# Tuning a nanobody against a RelE/StbE family toxin

The target, an addiction module toxin of the RelE/StbE family from Hyphomicrobiales: MWTIRVEKRALKDISRLQRSDQRRILDFLENRLAQRDNPRELGEALTGPLAGLWKYRVGSFRILTRIDDSAIAIWVVQVGDRREVYR

The starting nanobody: EVQLVESGGGLVQPGRSLTLSCAASGFTVSTSVLGWYRQAPGKQRELVAAISRSITVYADSVKGRFTISRDNAKNSIYLQMNSLRPEDTALYYCARSDGFPGPDNFKYWGQGTQVTVSS

The predicted pose of the binder on its target:
């Protein structure tokens, strides 16, 4: 239902991970996030300078997204370990 | 046996459009990760676009001009190329990945279809 688009930063982030972690992230994005009527239900809204973004947890990784309701698209903007995601 | 057959290449003038097709056999496109790569003379292959069930990826050089799509009934993927430039001249390959649709994850390749953009 939702189309997931991956920005350059996030593609690089995912590409450096082990294949098993890449598959876990792919599975979350395609089988859980994209299938949800309201993808916000699986995550938490960020505040402050990152207001407007949504964060999701997959194991030790965090996925930051921007949701475009008009295009029915979710932009993955950053992926990383908990301590690295906001840089 | 996994096979990927590209078609639709040709000679076109700058600014024009072209659509590439990739027919797949031996597996189901709807549940697979597929993409388009290109290789210009003297250069290494580079990822152009990739598609999975819900994810799309594009190279920066083609964003806004190229669109990858899938037709599950025809077990095929397509690359719509608009606003073509001479630097898009390359041999275009269809490829299949076993993982995330990223630039280094593709293992199964077609034979390629030539796209030449020239005045």
């Amino acid at each position: 239902m939702w189309t997931i688009r991956v920005e350059k930063r996030a593609l690089k982030d995912i590409s450096r991970l082990q294949r098993s972690d890449q598959r876990r992230i792919l599975d979350f994005l395609e089988n859980r996030l994209a299938q949800r009527d309201n993808p916000r239900e699986l995550g938490e809204a960020l505040t402050g300078p990152l207001a407007g973004l949504w964060k999701y947890r997959v194991g030790s990784f965090r996925i930051l997204t921007r949701i475009d309701d008009s295009a029915i698209a979710i932009w993955v903007v950053q992926v990383g370990d908990r301590r690295e995601v906001y840089r | 046996e996994v096979q990927l057959v590209e078609s639709g290449g040709g000679l076109v003038q700058p600014g024009r459009s072209l659509t590439l097709s990739c027919a797949a056999s031996g597996f189901t496109v709807s549940t697979s990760v597929l993409g388009w790569y290109r290789q210009a003379p003297g250069k290494q292959r580079e990822l152009v676009a990739a598609i999975s069930r819900s994810i799309t990826v594009y190279a920066d050089s083609v964003k806004g001009r190229f669109t990858i799509s899938r037709d599950n009934a025809k077990n095929s993927i397509y690359l719509q190329m608009n606003s073509l430039r001479p630097e898009d001249t390359a041999l275009y390959y269809c490829a299949r990945s076993d993982g995330f649709p990223g630039p280094d994850n593709f293992k199964y390749w077609g034979q390629g279809t030539q796209v030449t953009v020239s005045s």

The site comprised a strand near the target's N-terminus, T3 to V6, and a helical surface with both hydrophobic residues (L11, I14, L26, L29) and polar ones (R19, Q22, E30, N31). The binder's CDR2 loop lay along the strand and reached E30, while CDR3 met the helices around L11 and Q22. Numbering is sequential along each chain, not an antibody scheme.

All structures and outcomes were computed, not measured, with each effect judged by comparing predicted interfaces. Every design was made from the best one so far, called the baseline, and compared with it.

## CDR2 between the strand and the E30 helix

The first design combined R53Q and T56K. Binder R53 had rested against target E30 and hydrogen-bonded to both E30 and N31, while T56 had paired its backbone with that of target I4. The result was level with the baseline, which stayed in place. Q53 kept only a backbone hydrogen bond to E30, and K56 merely grazed the strand. The lost contacts may have been worth little, though the two effects could not be separated.

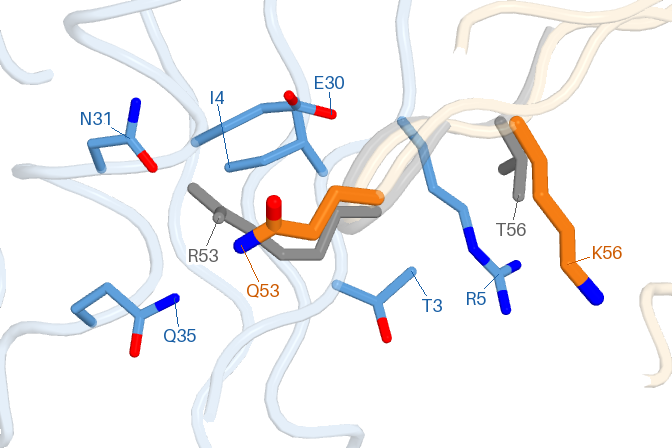
R53Q and T56K near target I4, R5, E30 and N31, with old side chains in gray, new ones in orange and target residues in blue. In every panel, a dashed line is a polar contact in that particular model; the description keeps to bonds found in a majority of the models.

S52Y replaced a small serine that hydrogen-bonded to target E30. This design scored far below the baseline. It could not be placed reliably on the target, so its contacts were unknown, but a tyrosine ring probably did not fit where the serine hydroxyl had met the carboxylate.

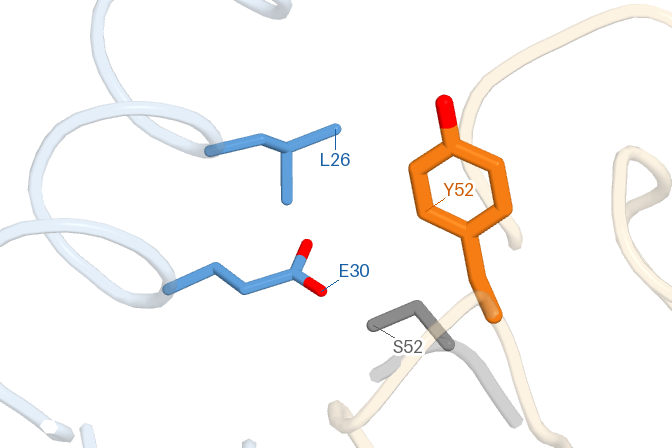
S52Y beside target L26 and E30.

Binder I55 sat among target I4, L26, L29 and E30, and I55L changed its branching without changing its size. The prediction hardly moved, and isoleucine was retained. L55 touched I4, V6 and E30, with a backbone hydrogen bond to E30. Elsewhere, binder D60 lost its salt bridge to target K8, and binder P103 came away from L11. A similar aliphatic side chain seemed acceptable in this mostly hydrophobic patch, even with some rearrangement.

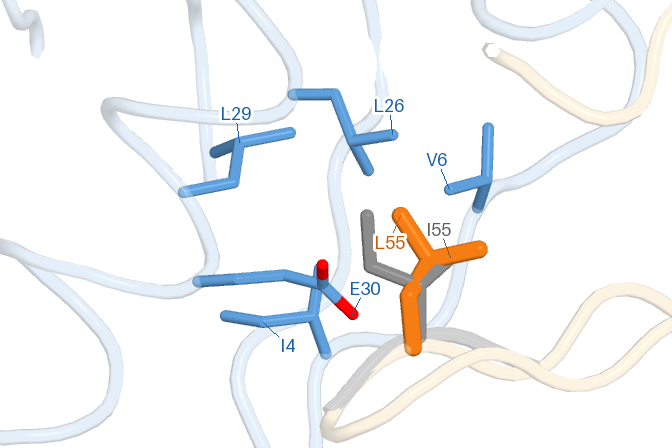
I55L among target I4, V6, L26, L29 and E30.

R53K kept the positive charge at the position that contacted target E30 and N31. It produced neither a predicted gain nor a loss and was not adopted. K53 preserved the backbone bond to E30 and a hydrogen bond to N31, and binder F100 gained contact with target V6. Arginine's additional contacts with E30 appeared dispensable.

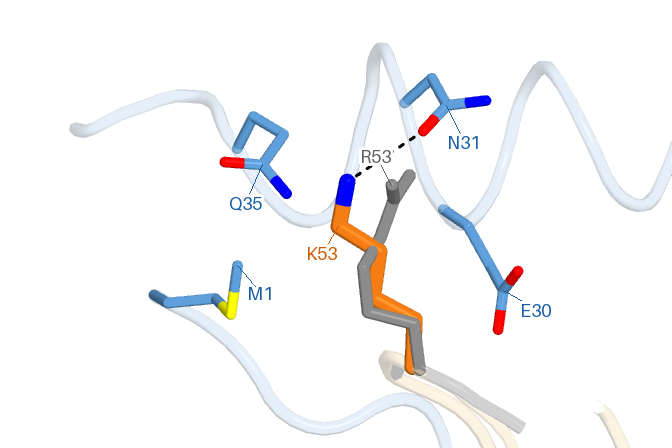
R53K with target M1, E30, N31 and Q35.

I55F put an aromatic ring where isoleucine had nestled against target I4, L26, L29 and E30. A large predicted loss followed, with no dependable model of the complex. Since leucine had been tolerated, the likely problem was the ring's bulk and flat shape.

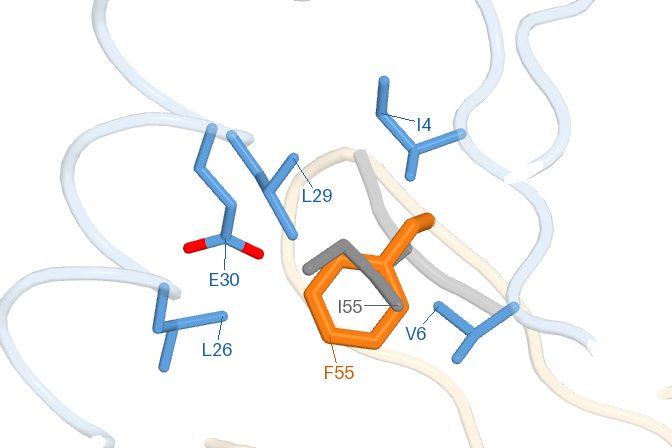
I55F and target residues I4, V6, L26, L29 and E30.

S54V altered a serine that leaned on target E30 and used its backbone to hydrogen-bond to I4 and E30. The design scored about even with the baseline and was set aside. Valine kept both bonds and lay against target M1, I4, E30 and A34. This suggested that the backbone did the main work here, with the extra packing adding little.

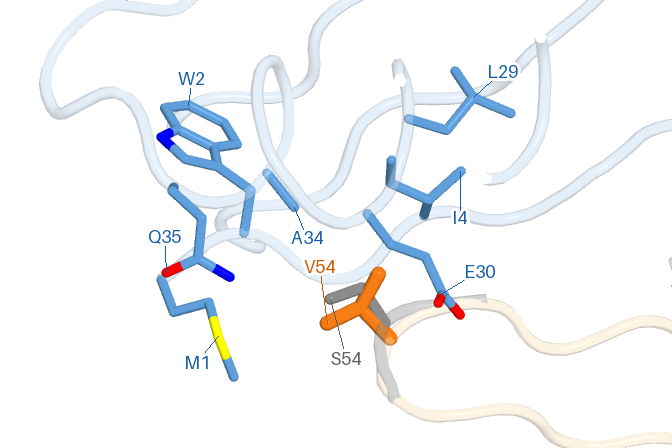
S54V near target M1, I4, E30 and A34.

With I55H, a polar ring took over isoleucine's place beside target I4, L26, L29 and E30. The design fell far below the baseline, and its position on the target was uncertain. Histidine probably fitted poorly, and burying its nitrogens without hydrogen-bond partners would also have been costly.

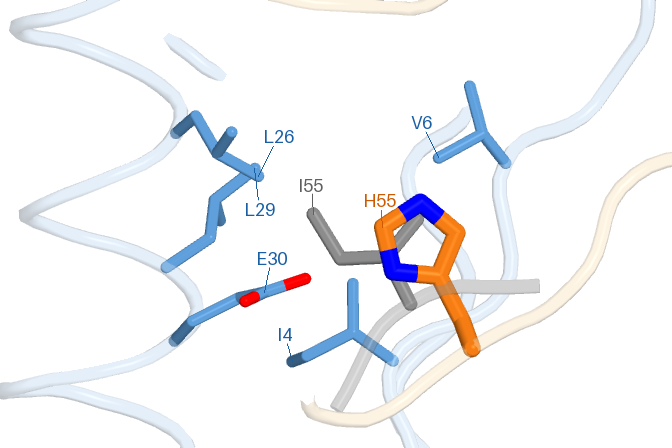
I55H alongside target I4, V6, L26, L29 and E30.

## The hydrophobic surface under CDR3 and CDR2

In CDR3, F100S removed a ring that lay across target L11, I14, Q22 and L26. The predicted loss was large, and no trustworthy bound arrangement emerged. Serine was presumably too small and polar to cover this surface, which pointed to F100 as a hydrophobic anchor.

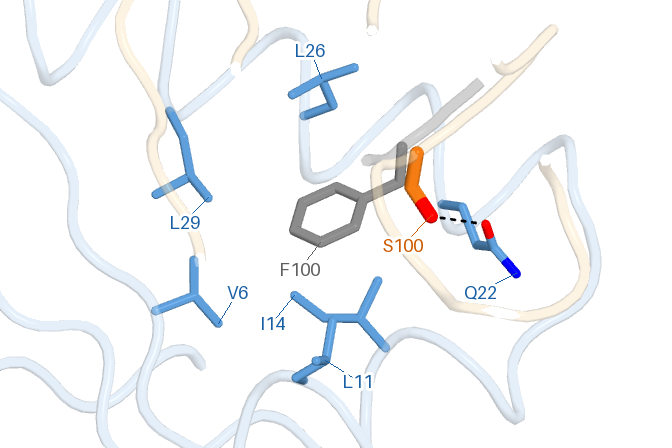
F100S facing target L11, I14, Q22 and L26.

Back in CDR2, I55P substituted proline for the isoleucine touching target I4, L26, L29 and E30. It scored far below the baseline and left no reliable contacts to inspect. Proline lacks a backbone NH and restricts the chain, so it may have distorted the neighbouring backbone bonds to I4 while also filling the patch less well.

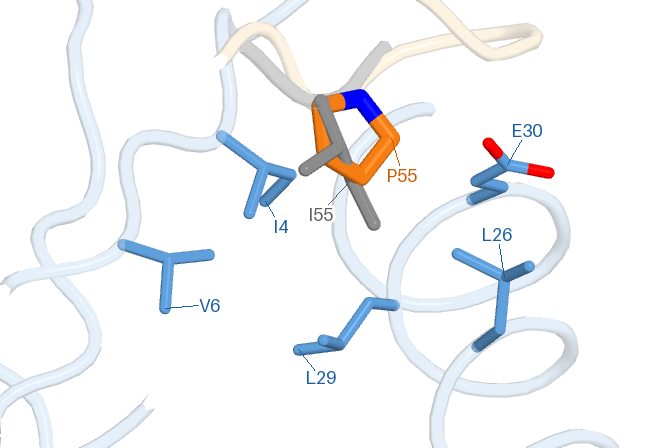
I55P with target I4, V6, L26, L29 and E30.

## The strand and the polar residues on the helices

T56I exchanged threonine, whose contact had been a backbone bond to target I4, for a larger nonpolar residue. This was a predicted gain, and the design became the baseline. I56 kept the bond and added packing against target T3 and R5. Side chains alternate sides along a strand, so those two pointed the same way, and covering their carbon atoms probably supplied the benefit.

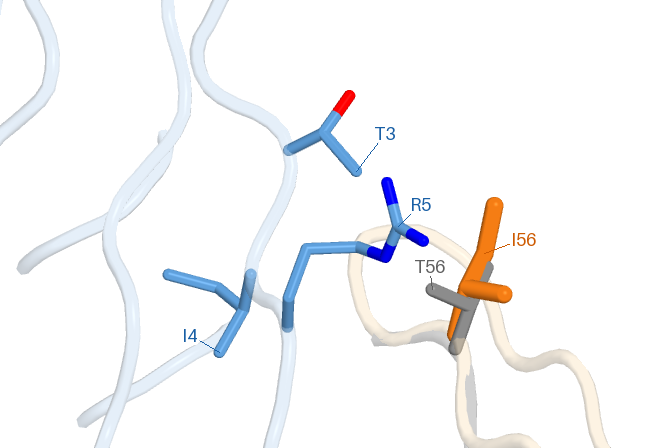
T56I beside target T3, I4 and R5.

The next design paired S54A with D104G. Binder S54 had touched target E30 and made backbone bonds to I4 and E30, whereas D104 in CDR3 had only brushed target R19. The pair scored above the baseline, and both mutations were carried forward with T56I. A54 reproduced serine's contacts, and the backbone of G104 hydrogen-bonded to R19. Glycine's flexibility may have allowed that bond, but neither mutation could be credited alone.

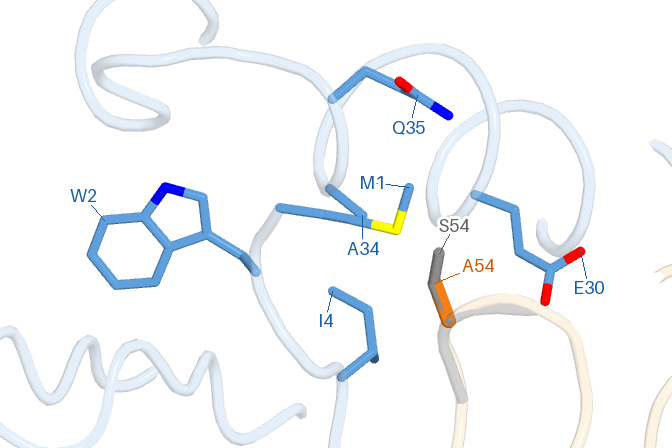
S54A near target M1, I4, E30 and A34.

I56Q placed a polar side chain where isoleucine covered target T3 and R5 and bonded through its backbone to I4. The outcome was essentially a tie, so I56 stayed. Q56 still touched T3, hydrogen-bonded to R5, and paired its backbone with both I4 and V6. Engaging T3 and R5 apparently mattered more than hydrophobicity itself. The earlier lysine had made little contact, perhaps because it shared R5's charge.

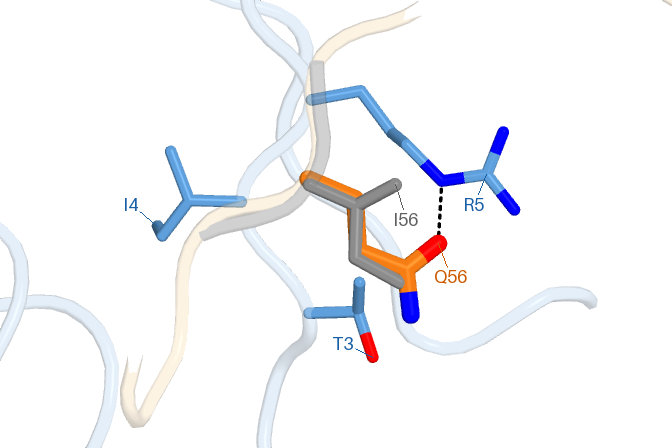
I56Q along target T3, I4 and R5.

R53K was then made in the updated baseline, where arginine still contacted target E30 and N31. There was no appreciable change, and R53 remained. Lysine held the backbone bond to E30 and the bond to N31 but no longer rested on E30, again implying that this packing counted for little.

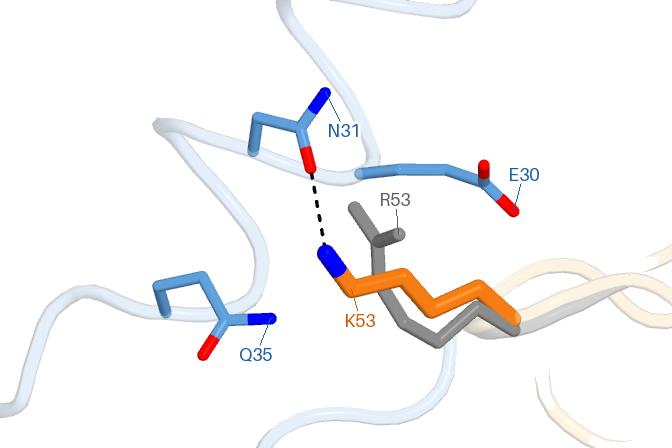
R53K next to target E30, N31 and Q35.

## CDR3 near target L11 and R19

G104L added a bulky side chain to the glycine whose backbone bonded to target R19. It scored below the baseline, so glycine was kept. L104 scarcely reached R19, although binder D98 gained a salt bridge to that residue and F100 gained contacts with target V6 and L29. Losing the backbone bond, or a loop shape accessible to glycine, may have outweighed those additions.

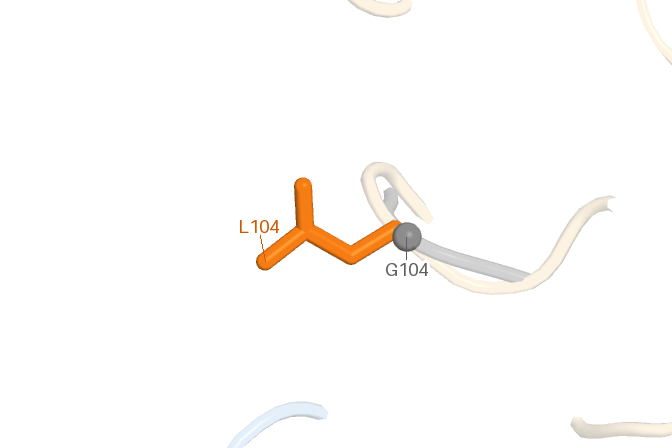
G104L, with no target residue close enough to be drawn.

G102V changed another CDR3 glycine, one that made only glancing contact with target L11. The predicted gain was large, making this the new baseline. V102 settled against target L11 and S15. Binder D98 formed a salt bridge with R19, N105 leaned on R19, and F100 reached L29, while the contacts of D60 with K8 and P103 with L11 disappeared. Valine likely filled vacant space over the helix, and it may also have steadied the loop.

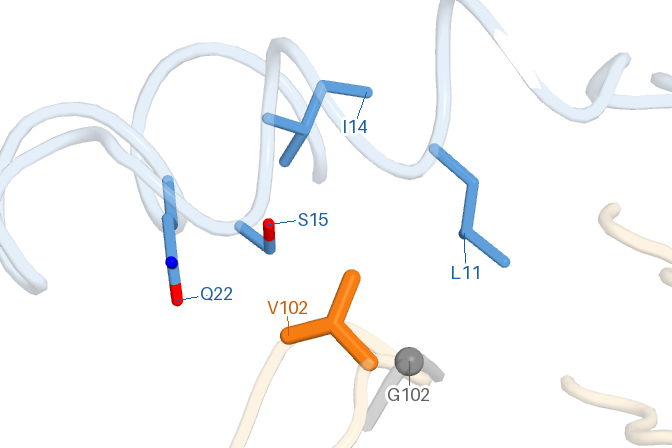
G102V with target L11, I14, S15 and Q22.

## CDR2 beside target E30 and N31

R53S shortened and neutralized the residue that lay against target E30 and hydrogen-bonded to E30 and N31. The design scored on a par with the baseline and did not replace it. S53 had almost no contact with E30, and binder A54 lost its backbone bond to that residue. As the glutamine and lysine variants had suggested, the contacts at position 53 seemed to contribute little.

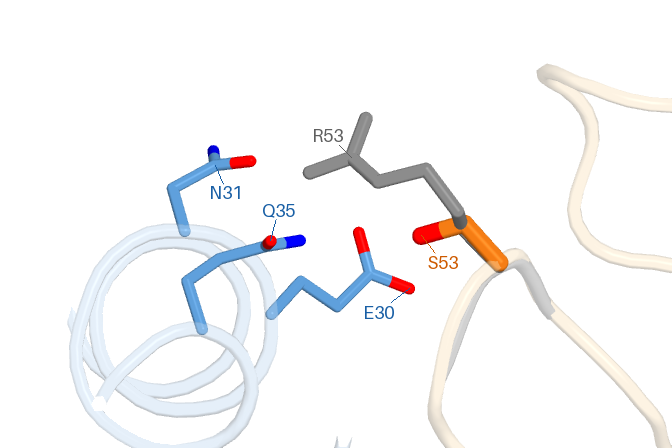
R53S near target E30, N31 and Q35.

## The whole interface

The best design carried S54A, T56I, G102V and D104G. It scored far above the starting nanobody, and its interface was predicted with confidence.

Its sequence: EVQLVESGGGLVQPGRSLTLSCAASGFTVSTSVLGWYRQAPGKQRELVAAISRAIIVYADSVKGRFTISRDNAKNSIYLQMNSLRPEDTALYYCARSDGFPVPGNFKYWGQGTQVTVSS

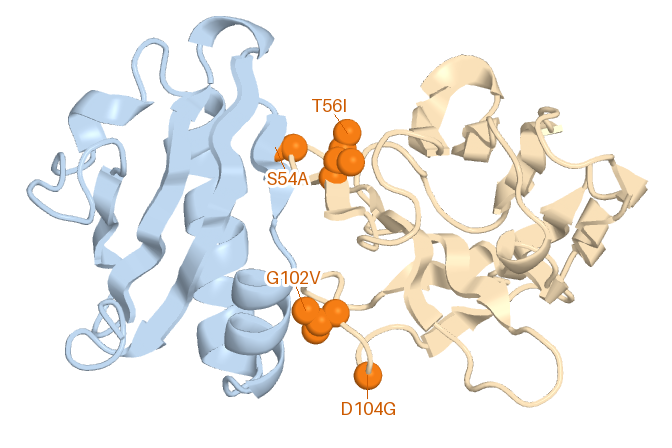
The final complex, with the target in pale blue, the binder in pale orange and side chains that differ from the start as orange spheres.

The predictions favored a binder that covered the target's hydrophobic surface with well-fitted side chains: isoleucine or leucine at 55, phenylalanine at 100, and valine rather than glycine at 102. Along the strand, they favored backbone pairing with target I4 and a residue at binder position 56, such as isoleucine or glutamine, that also engaged T3 and R5. Small residues suited two polar contacts, with serine at 52 facing target E30 and glycine at 104 facing R19, although glycine's advantage over aspartate was never isolated.

Binder positions 53 and 54 tolerated every substitution tried, and the salt bridge from framework D60 to target K8 appeared expendable. The changes to avoid, by these predictions, were a bulky ring at 52, an aromatic residue or proline at 55, a small polar residue at 100, and leucine in place of glycine at 104.